# Side-chain changes in a minibinder against a Verrucomicrobiota nucleotidyltransferase

The target was a nucleotidyltransferase from Verrucomicrobiota, possibly a single domain of it: MNTEEIQDALNWVRQETDLNTKALLLSGLVSELFRQQGFEPVVVGGSAIEFYTDGAYMSGDTDICWTGIRTPKREECAAVMAQIPGAKPHGGKSWQIENLWIDLLGEINYLAEKELAKIQTPVGFVVLIPIEDLLVGRVYAARKWTGYNEEDDDCAKKLMTSVLSQSVAFDWDEALKIANSPKYRCEAELLAVRKEVEQELAKPQD

The starting design was a 72-residue minibinder: SRLLEALERAFEPEGGEVILKPDNGYYRIKFNKDKDHIFLATVPISEADDLAAAAAKARKGYAGYLKLRARQ

A model of the two together, with the target as the first chain:
Amino acid sequence: MNTEEIQDALNWVRQETDLNTKALLLSGLVSELFRQQGFEPVVVGGSAIEFYTDGAYMSGDTDICWTGIRTPKREECAAVMAQIPGAKPHGGKSWQIENLWIDLLGEINYLAEKELAKIQTPVGFVVLIPIEDLLVGRVYAARKWTGYNEEDDDCAKKLMTSVLSQSVAFDWDEALKIANSPKYRCEAELLAVRKEVEQELAKPQD
Amino acid sequence: SRLLEALERAFEPEGGEVILKPDNGYYRIKFNKDKDHIFLATVPISEADDLAAAAAKARKGYAGYLKLRARQ
Repeated sequence: MNTEEIQDALNWVRQETDLNTKALLLSGLVSELFRQQGFEPVVVGGSAIEFYTDGAYMSGDTDICWTGIRTPKREECAAVMAQIPGAKPHGGKSWQIENLWIDLLGEINYLAEKELAKIQTPVGFVVLIPIEDLLVGRVYAARKWTGYNEEDDDCAKKLMTSVLSQSVAFDWDEALKIANSPKYRCEAELLAVRKEVEQELAKPQD
Repeated sequence: SRLLEALERAFEPEGGEVILKPDNGYYRIKFNKDKDHIFLATVPISEADDLAAAAAKARKGYAGYLKLRARQ
């Protein structure tokens, strides 16, 4: 992207009033600029859940990790972000653009053996961490790691609802393999959350 | 919906699938073509009756995607 194209993309981000769409477009722009420098950005964490659920789960920040042969150094991150007018560093790994927050993190860590999902946008495409890793990870945080966590359980149930409503592609064999891994050991918890959400979806409406 | 039918008509020459999802006061307009999952545009539900304006916004989004794809 040249300077004029970056400004056009940023103007599109600025004009968007829906915060979820604004974050998606900004993530697309940032991802394109890093790809031009040979990096492979991947959106992770709560913002990945937000994008998979079309905003049913709301994240405050966008978290970007890296796949491929190397991660950008701090100086390389600063050089790329400097191409965006008004981008401001905010200590460490955080950047503010258009009142949105982007964290430029380290190497991605996920277990699913599948091609990463992509969302195409008018300003660039966004690559996402596998949804199976996200779901198992949130169930683990909610019910296994340190006991029950209500906020993580609510997030896990929102993501599970999207999965069970078939609004996103999902591989149950892969998810069960990840849940049984030494990292999580939470298959029972995953199946319990699934059953609870299935019961909620089976309730009569109106 | 009338919006979905208008969008399907507008994108028929492109050969993909239009998906219209309501989300907290907005419609998210998506387009699946080949292996690509494309976000096109967001339209406020209060403005969705202006079918021509909604289709024009979606076509602008698609033009942006095509321009980027041609460079990749």

The binder's third strand paired with the backbone of target Gln120, beside a helix bearing target Thr21 and Leu24. Its first two strands faced the acidic target loop residues Asp18 and Asp54, while its second helix reached target Glu5, Trp12 and Val123.

All structures and outcomes here were computed by a predictive model, not measured in an assay. Each step was made from, and compared with, the parent sequence, meaning the best design up to that point.

## Step 1: Phe39→Gln

Phe39→Gln, in the binder's third strand, was predicted to impair binding and was dropped. The phenylalanine had rested against target Thr21, Leu24 and Leu25 while its backbone paired with target Gln120. The variant could not be placed reliably on the target, suggesting that a polar amide was a poor substitute for the ring on this largely hydrophobic patch.

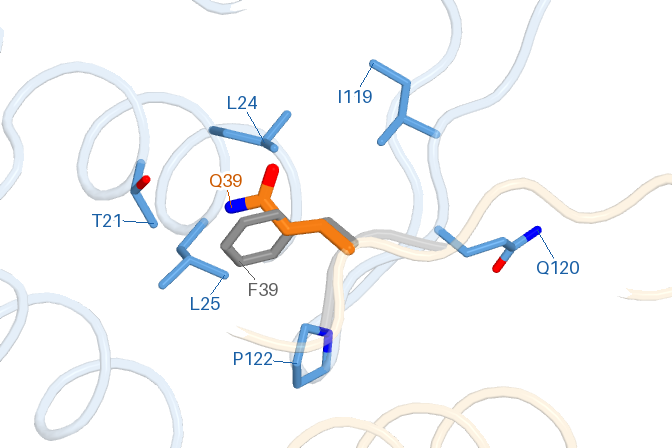
Phe39→Gln is overlaid on the parent's pose near target Thr21, Leu24, Leu25 and Gln120, with the old side chain gray, the new one orange and target residues blue. Here and below, any dashes link polar atoms that lie close in one sampled model; the text follows the consensus of the predictions, so the two can differ.

## Step 2: Arg28→Ala

With Arg28→Ala in the second strand, predicted affinity fell, so the parent sequence stayed. The arginine had formed a salt bridge with target Asp18 and hydrogen bonds to target Thr21 and the Asp54 backbone. A methyl group can supply none of these, which may be why no dependable binding mode emerged.

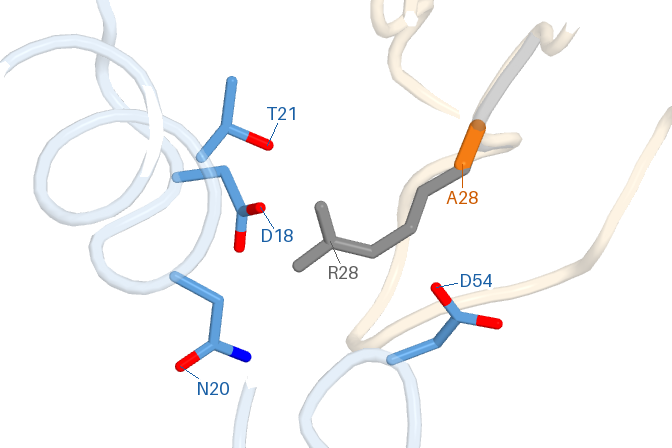
Arg28→Ala is superimposed on the parent's pose, with target Asp18, Asn20, Thr21 and Asp54.

## Step 3: Thr42→Ser

The third-strand variant Thr42→Ser was predicted to bind far more tightly and became the parent sequence. Threonine had hydrogen-bonded to target Thr21; serine bonded to target Asp18 instead and lay against both residues. Binder Tyr26 also gained hydrogen bonds to the backbone of target Thr17 and Asp18. Removing the methyl while keeping the hydroxyl may have let the sheet settle against this loop.

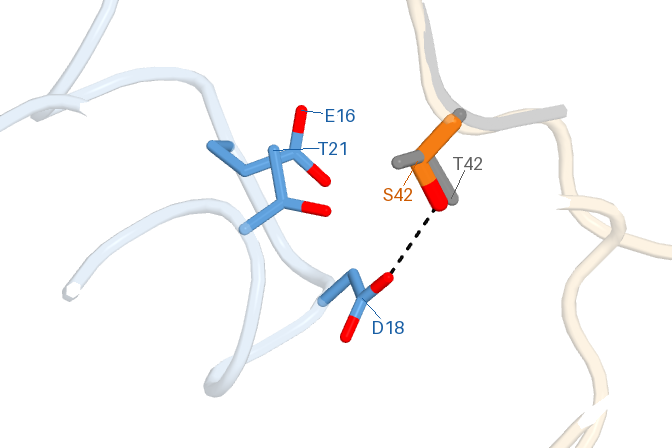
Thr42→Ser is shown with target Glu16, Asp18 and Thr21.

## Step 4: Lys60→Phe

Lys60→Phe, in the second helix, ranked far lower and was discarded. Both side chains leaned on target Trp12, and elsewhere binder Ser42 merely traded packing for a hydrogen bond at target Thr21. These contacts do not explain so large a drop, but they caution against assuming that a tryptophan favors an aromatic neighbor.

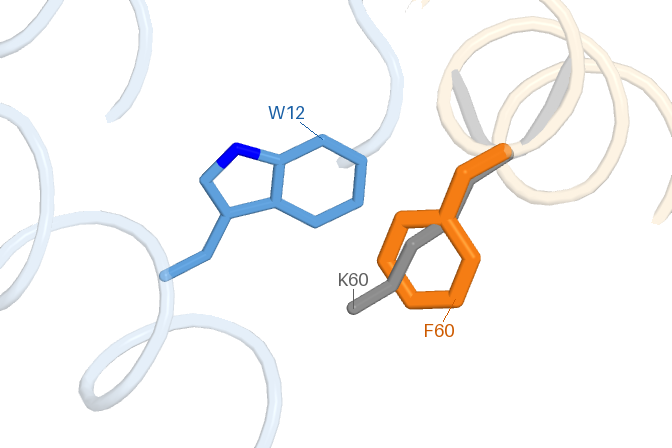
Lys60→Phe appears beside target Trp12.

## Step 5: Lys21→Gln/Arg28→His

The Lys21→Gln/Arg28→His variant was expected to be a much weaker binder and was set aside. In the parent sequence, first-strand Lys21 only grazed target Asp54 and Ser167, whereas Arg28 engaged target Asp18, Asn20 and the Asp54 backbone. The variant's position on the target was uncertain. Histidine is shorter than arginine and mostly neutral, so the pair probably removed two positive charges from beside acidic loops, though neither change can be blamed alone.

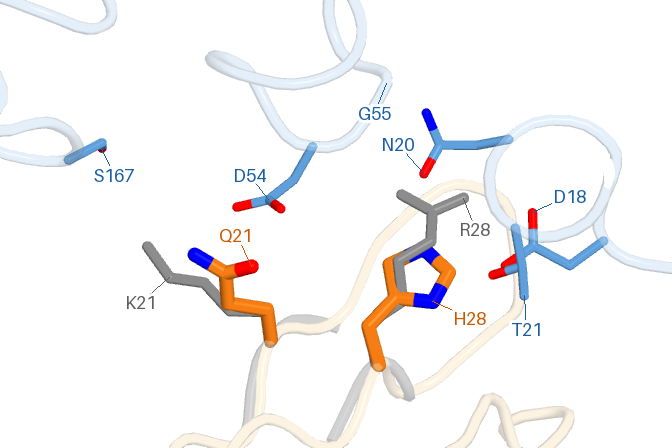
Lys21→Gln/Arg28→His is laid onto the parent's pose near target Asp18, Asn20, Asp54 and Ser167.

## Step 6: Lys21→Thr/Gln72→Ile

Predicted affinity fell with Lys21→Thr/Gln72→Ile, and neither change was kept. The new threonine, like the lysine, only brushed target Asp54. At the binder's C terminus, glutamine had rested on target Phe125, but isoleucine found no lasting partner. A salt bridge from binder Lys67 to target Glu5 also disappeared. Lost terminal packing or reduced positive charge could each have contributed.

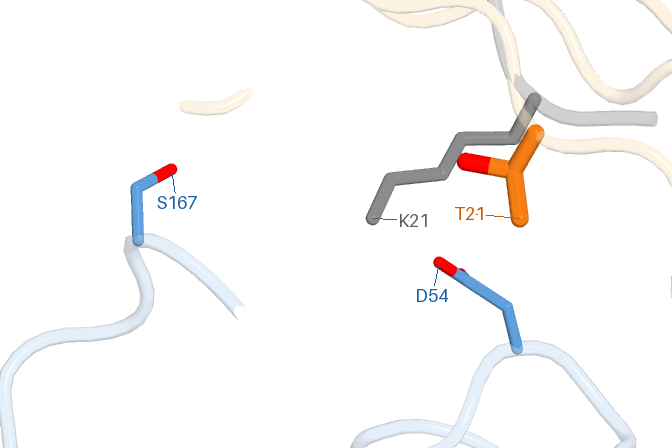
The binder's Lys21→Thr change is shown with target Asp54 and Ser167.

## Step 7: Arg71→Lys

Arg71→Lys, at the end of the second helix, left predicted affinity about level, and arginine stayed. Lysine preserved the salt bridge to target Glu5 but gave up contact with target Met1. A positive charge on a long side chain appeared sufficient in this background.

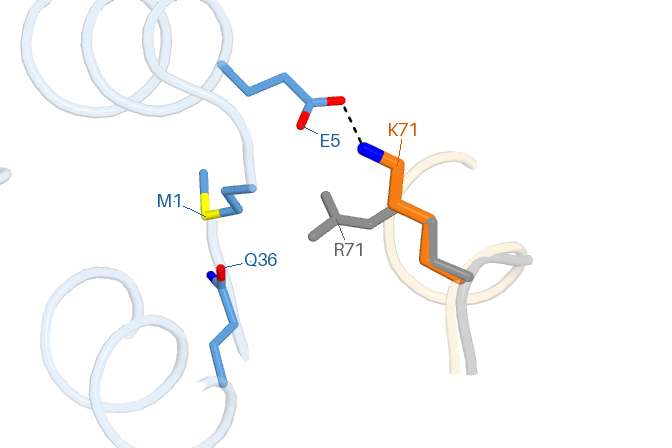
Arg71→Lys is drawn with target Met1, Glu5 and Gln36.

## Step 8: Tyr65→Trp

Tyr65→Trp, in the second helix, was predicted to impair binding severely and was not retained. Tyrosine had lain against target Gln120, the residue that paired with the binder's third strand. No trustworthy arrangement was obtained with tryptophan, whose larger ring system may have crowded that junction.

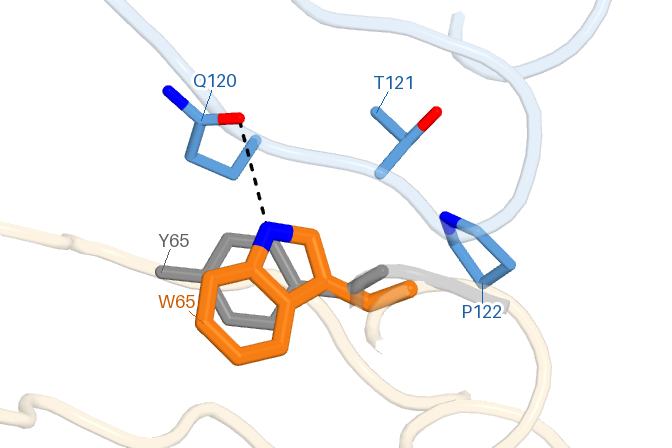
Tyr65→Trp is shown near target Gln120, Thr121 and Pro122.

## Step 9: Arg28→Lys/Leu68→Ser

Predicted affinity rose with Arg28→Lys/Leu68→Ser, and both changes entered the parent sequence. Lysine kept the salt bridge to target Asp18 and the bond to the Asp54 backbone, and it hydrogen-bonded to target Asn20, which arginine had simply touched. In the second helix, serine replaced leucine's packing against target Val123 with only glancing contacts.

Nearby, binder Arg71 gained a salt bridge to target Glu32, and binder Gln72 a hydrogen bond to target Gln120. The smaller residue may have let the helix end reposition, but the two changes were never tested separately.

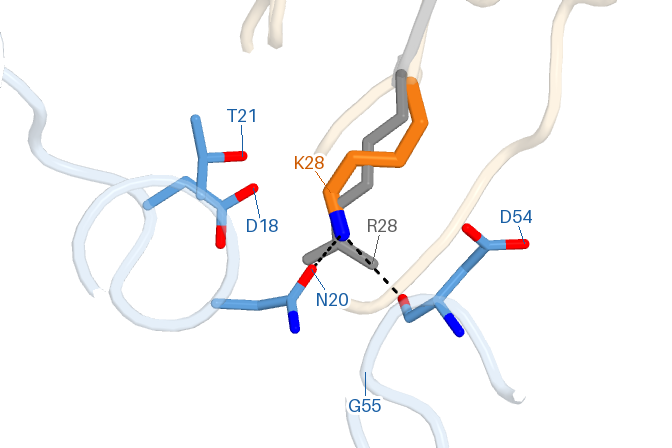
Arg28→Lys appears among target Asp18, Asn20, Thr21 and Asp54.

## Step 10: Arg71→Glu

The Arg71→Glu variant was predicted to bind more weakly and was rejected. By now the arginine formed salt bridges with target Glu5 and Glu32, touched Met1 and hydrogen-bonded to the Val123 backbone. Glutamate lost these contacts and put a negative charge near target Glu5. A restored salt bridge from binder Lys67 to that residue apparently could not compensate.

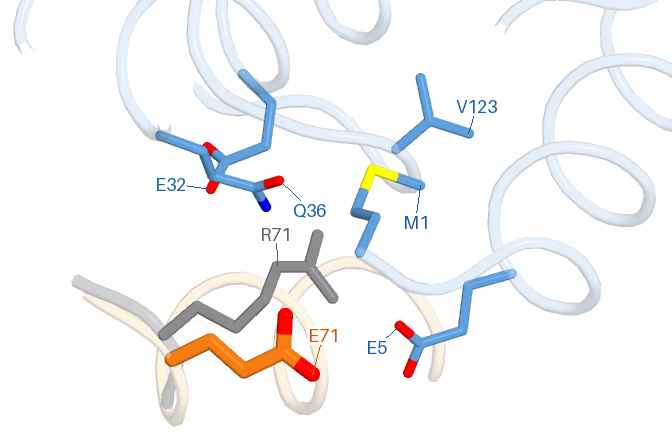
Arg71→Glu is shown with target Met1, Glu5, Glu32 and Val123.

## Step 11: Arg71→Ala

Arg71→Ala ranked far lower, leaving the parent sequence unchanged. Alanine made no persistent contact with the target, although binder Lys67 again paired with target Glu5. The loss of arginine's network is the likely cause, but the contacts leave unexplained why the penalty was larger than with glutamate.

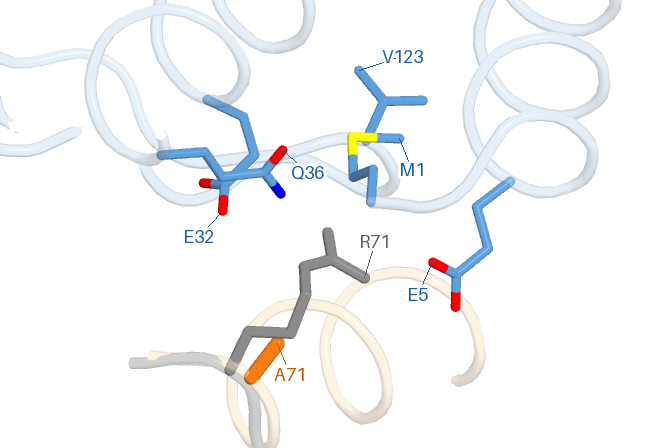
Arg71→Ala is drawn alongside target Met1, Glu5, Glu32 and Val123.

## Step 12: Tyr65→Trp

Tyr65→Trp, now made alongside binder Lys28 and Ser68, was again expected to give a much weaker binder and was dropped. Tyrosine had still been resting on target Gln120, and the variant again lacked a reliable placement. The same result in two backgrounds suggests that tryptophan fitted this position poorly.

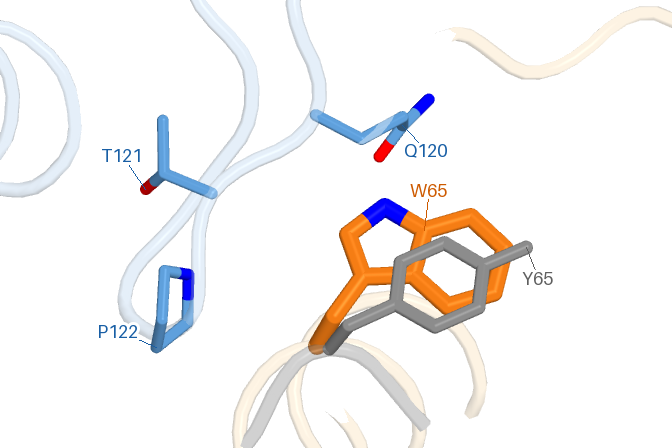
Tyr65→Trp is overlaid on the parent's pose beside target Gln120, Thr121 and Pro122.

## Step 13: Asp23→Val

Asp23→Val, in the first strand, was predicted to improve binding greatly and was carried forward. Aspartate had hardly reached target Asp54, Gly55 and Ala56, whereas valine nestled against all three. Binder Asn24 gained a hydrogen bond to the target Gly55 backbone, and binder Ser42 added bonds to target Glu16 and Thr21. Valine probably relieved repulsion from this acidic region while giving the loop a small nonpolar surface to rest on.

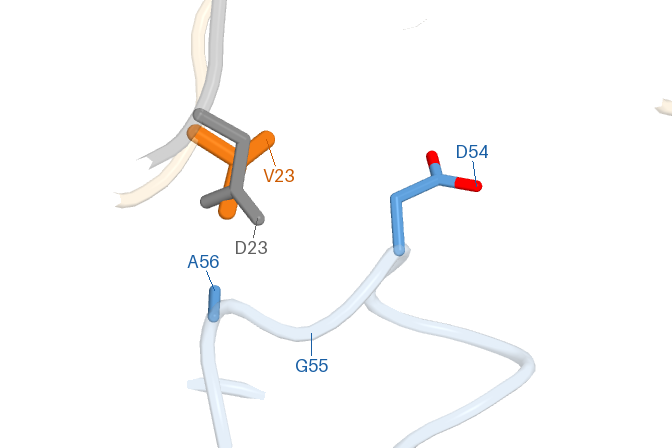
Asp23→Val is shown with target Asp54, Gly55 and Ala56.

## Step 14: Ser68→Asn

Ser68→Asn ranked about the same as the parent sequence, so serine remained. Where serine had skimmed the surface, asparagine hydrogen-bonded to the backbone of target Thr121 and Pro122 and pressed against Val123 and Gly124. Binder Arg71 lost its contact with target Met1. That loss, or the cost of stripping water from an amide, may have offset the gains.

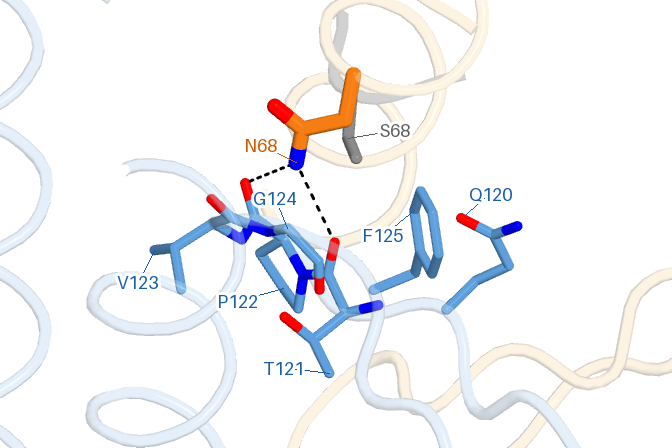
Ser68→Asn appears beside the target stretch from Gln120 to Phe125.

## Step 15: Tyr26→Phe

Predicted affinity hardly moved with Tyr26→Phe in the second strand, and the change was not adopted. Without the hydroxyl, the hydrogen bonds to target Thr17 vanished, but the ring lay against target Thr17 and Asp18. Binder Ser42 also lost its hydrogen bonds to target Glu16 and Thr21. Ring packing therefore seemed to matter more than these polar links.

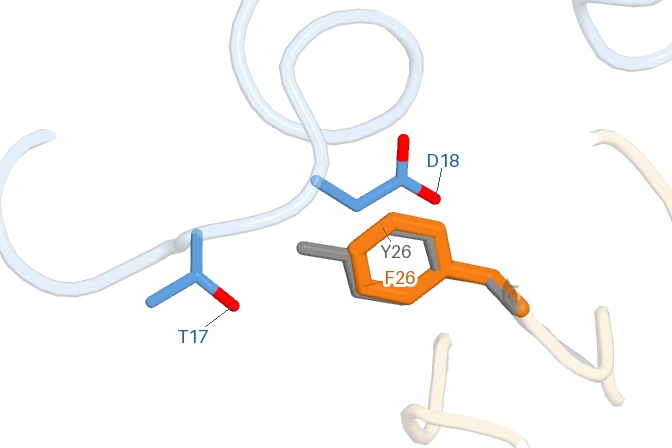
Tyr26→Phe is drawn with target Thr17 and Asp18.

## Step 16: His37→Met/Leu40→Tyr

The third-strand variant His37→Met/Leu40→Tyr was predicted to bind far more weakly and was discarded. Methionine preserved histidine's backbone pairing with target Gln120, and tyrosine, like leucine, scarcely met target Pro122. The contacts offer no explanation, and either change could have been responsible.

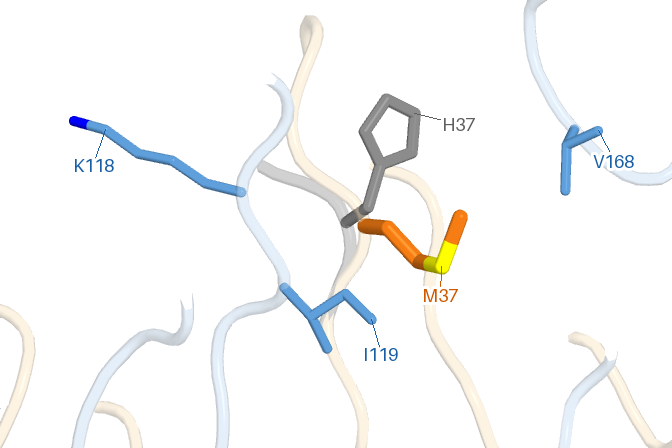
His37→Met is shown near target Lys118, Ile119 and Val168.

## The resulting design

The best design carried Asp23→Val/Arg28→Lys/Thr42→Ser/Leu68→Ser. Its interface was modelled with confidence, and it was predicted to bind far more tightly than the starting design.

Its sequence was: SRLLEALERAFEPEGGEVILKPVNGYYKIKFNKDKDHIFLASVPISEADDLAAAAAKARKGYAGYLKSRARQ

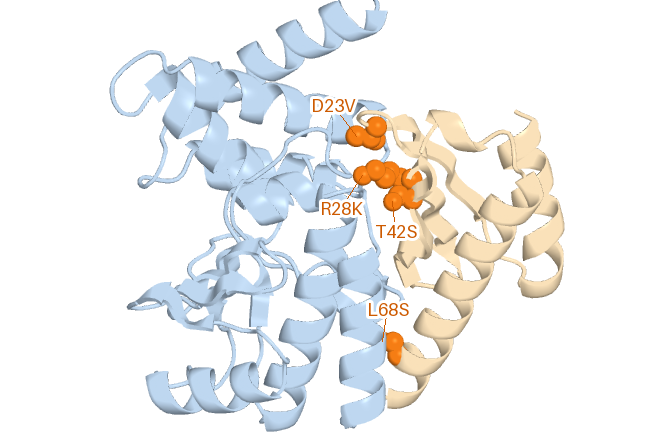
The whole final complex is shown with the target pale blue, the binder pale orange and the side chains that differ from the start as orange spheres.

## What this target wants from a binder

The predictions favored a binder strand paired with target Gln120, supported by binder Phe39 on the Thr21 and Leu24 patch of the target and by binder Tyr65 against Gln120 itself. Long, positive side chains suited binder position 28, between target Asp18 and Asp54, and position 71, facing target Glu5 and Glu32.

The largest predicted gains came from small binder residues: serine at 42 beside target Asp18, and valine at 23 against the target loop from Asp54 to Ala56. Binder position 26 accepted tyrosine or phenylalanine, and position 68 serine or asparagine, so extra hydrogen bonds did not always raise predicted affinity.

In the binder, the predictions argued against aspartate at 23, alanine at 28, glutamine at 39, phenylalanine at 60, tryptophan at 65, and alanine or glutamate at 71. They also disfavored Lys21→Gln/Arg28→His, Lys21→Thr/Gln72→Ile and His37→Met/Leu40→Tyr, each judged only as a pair.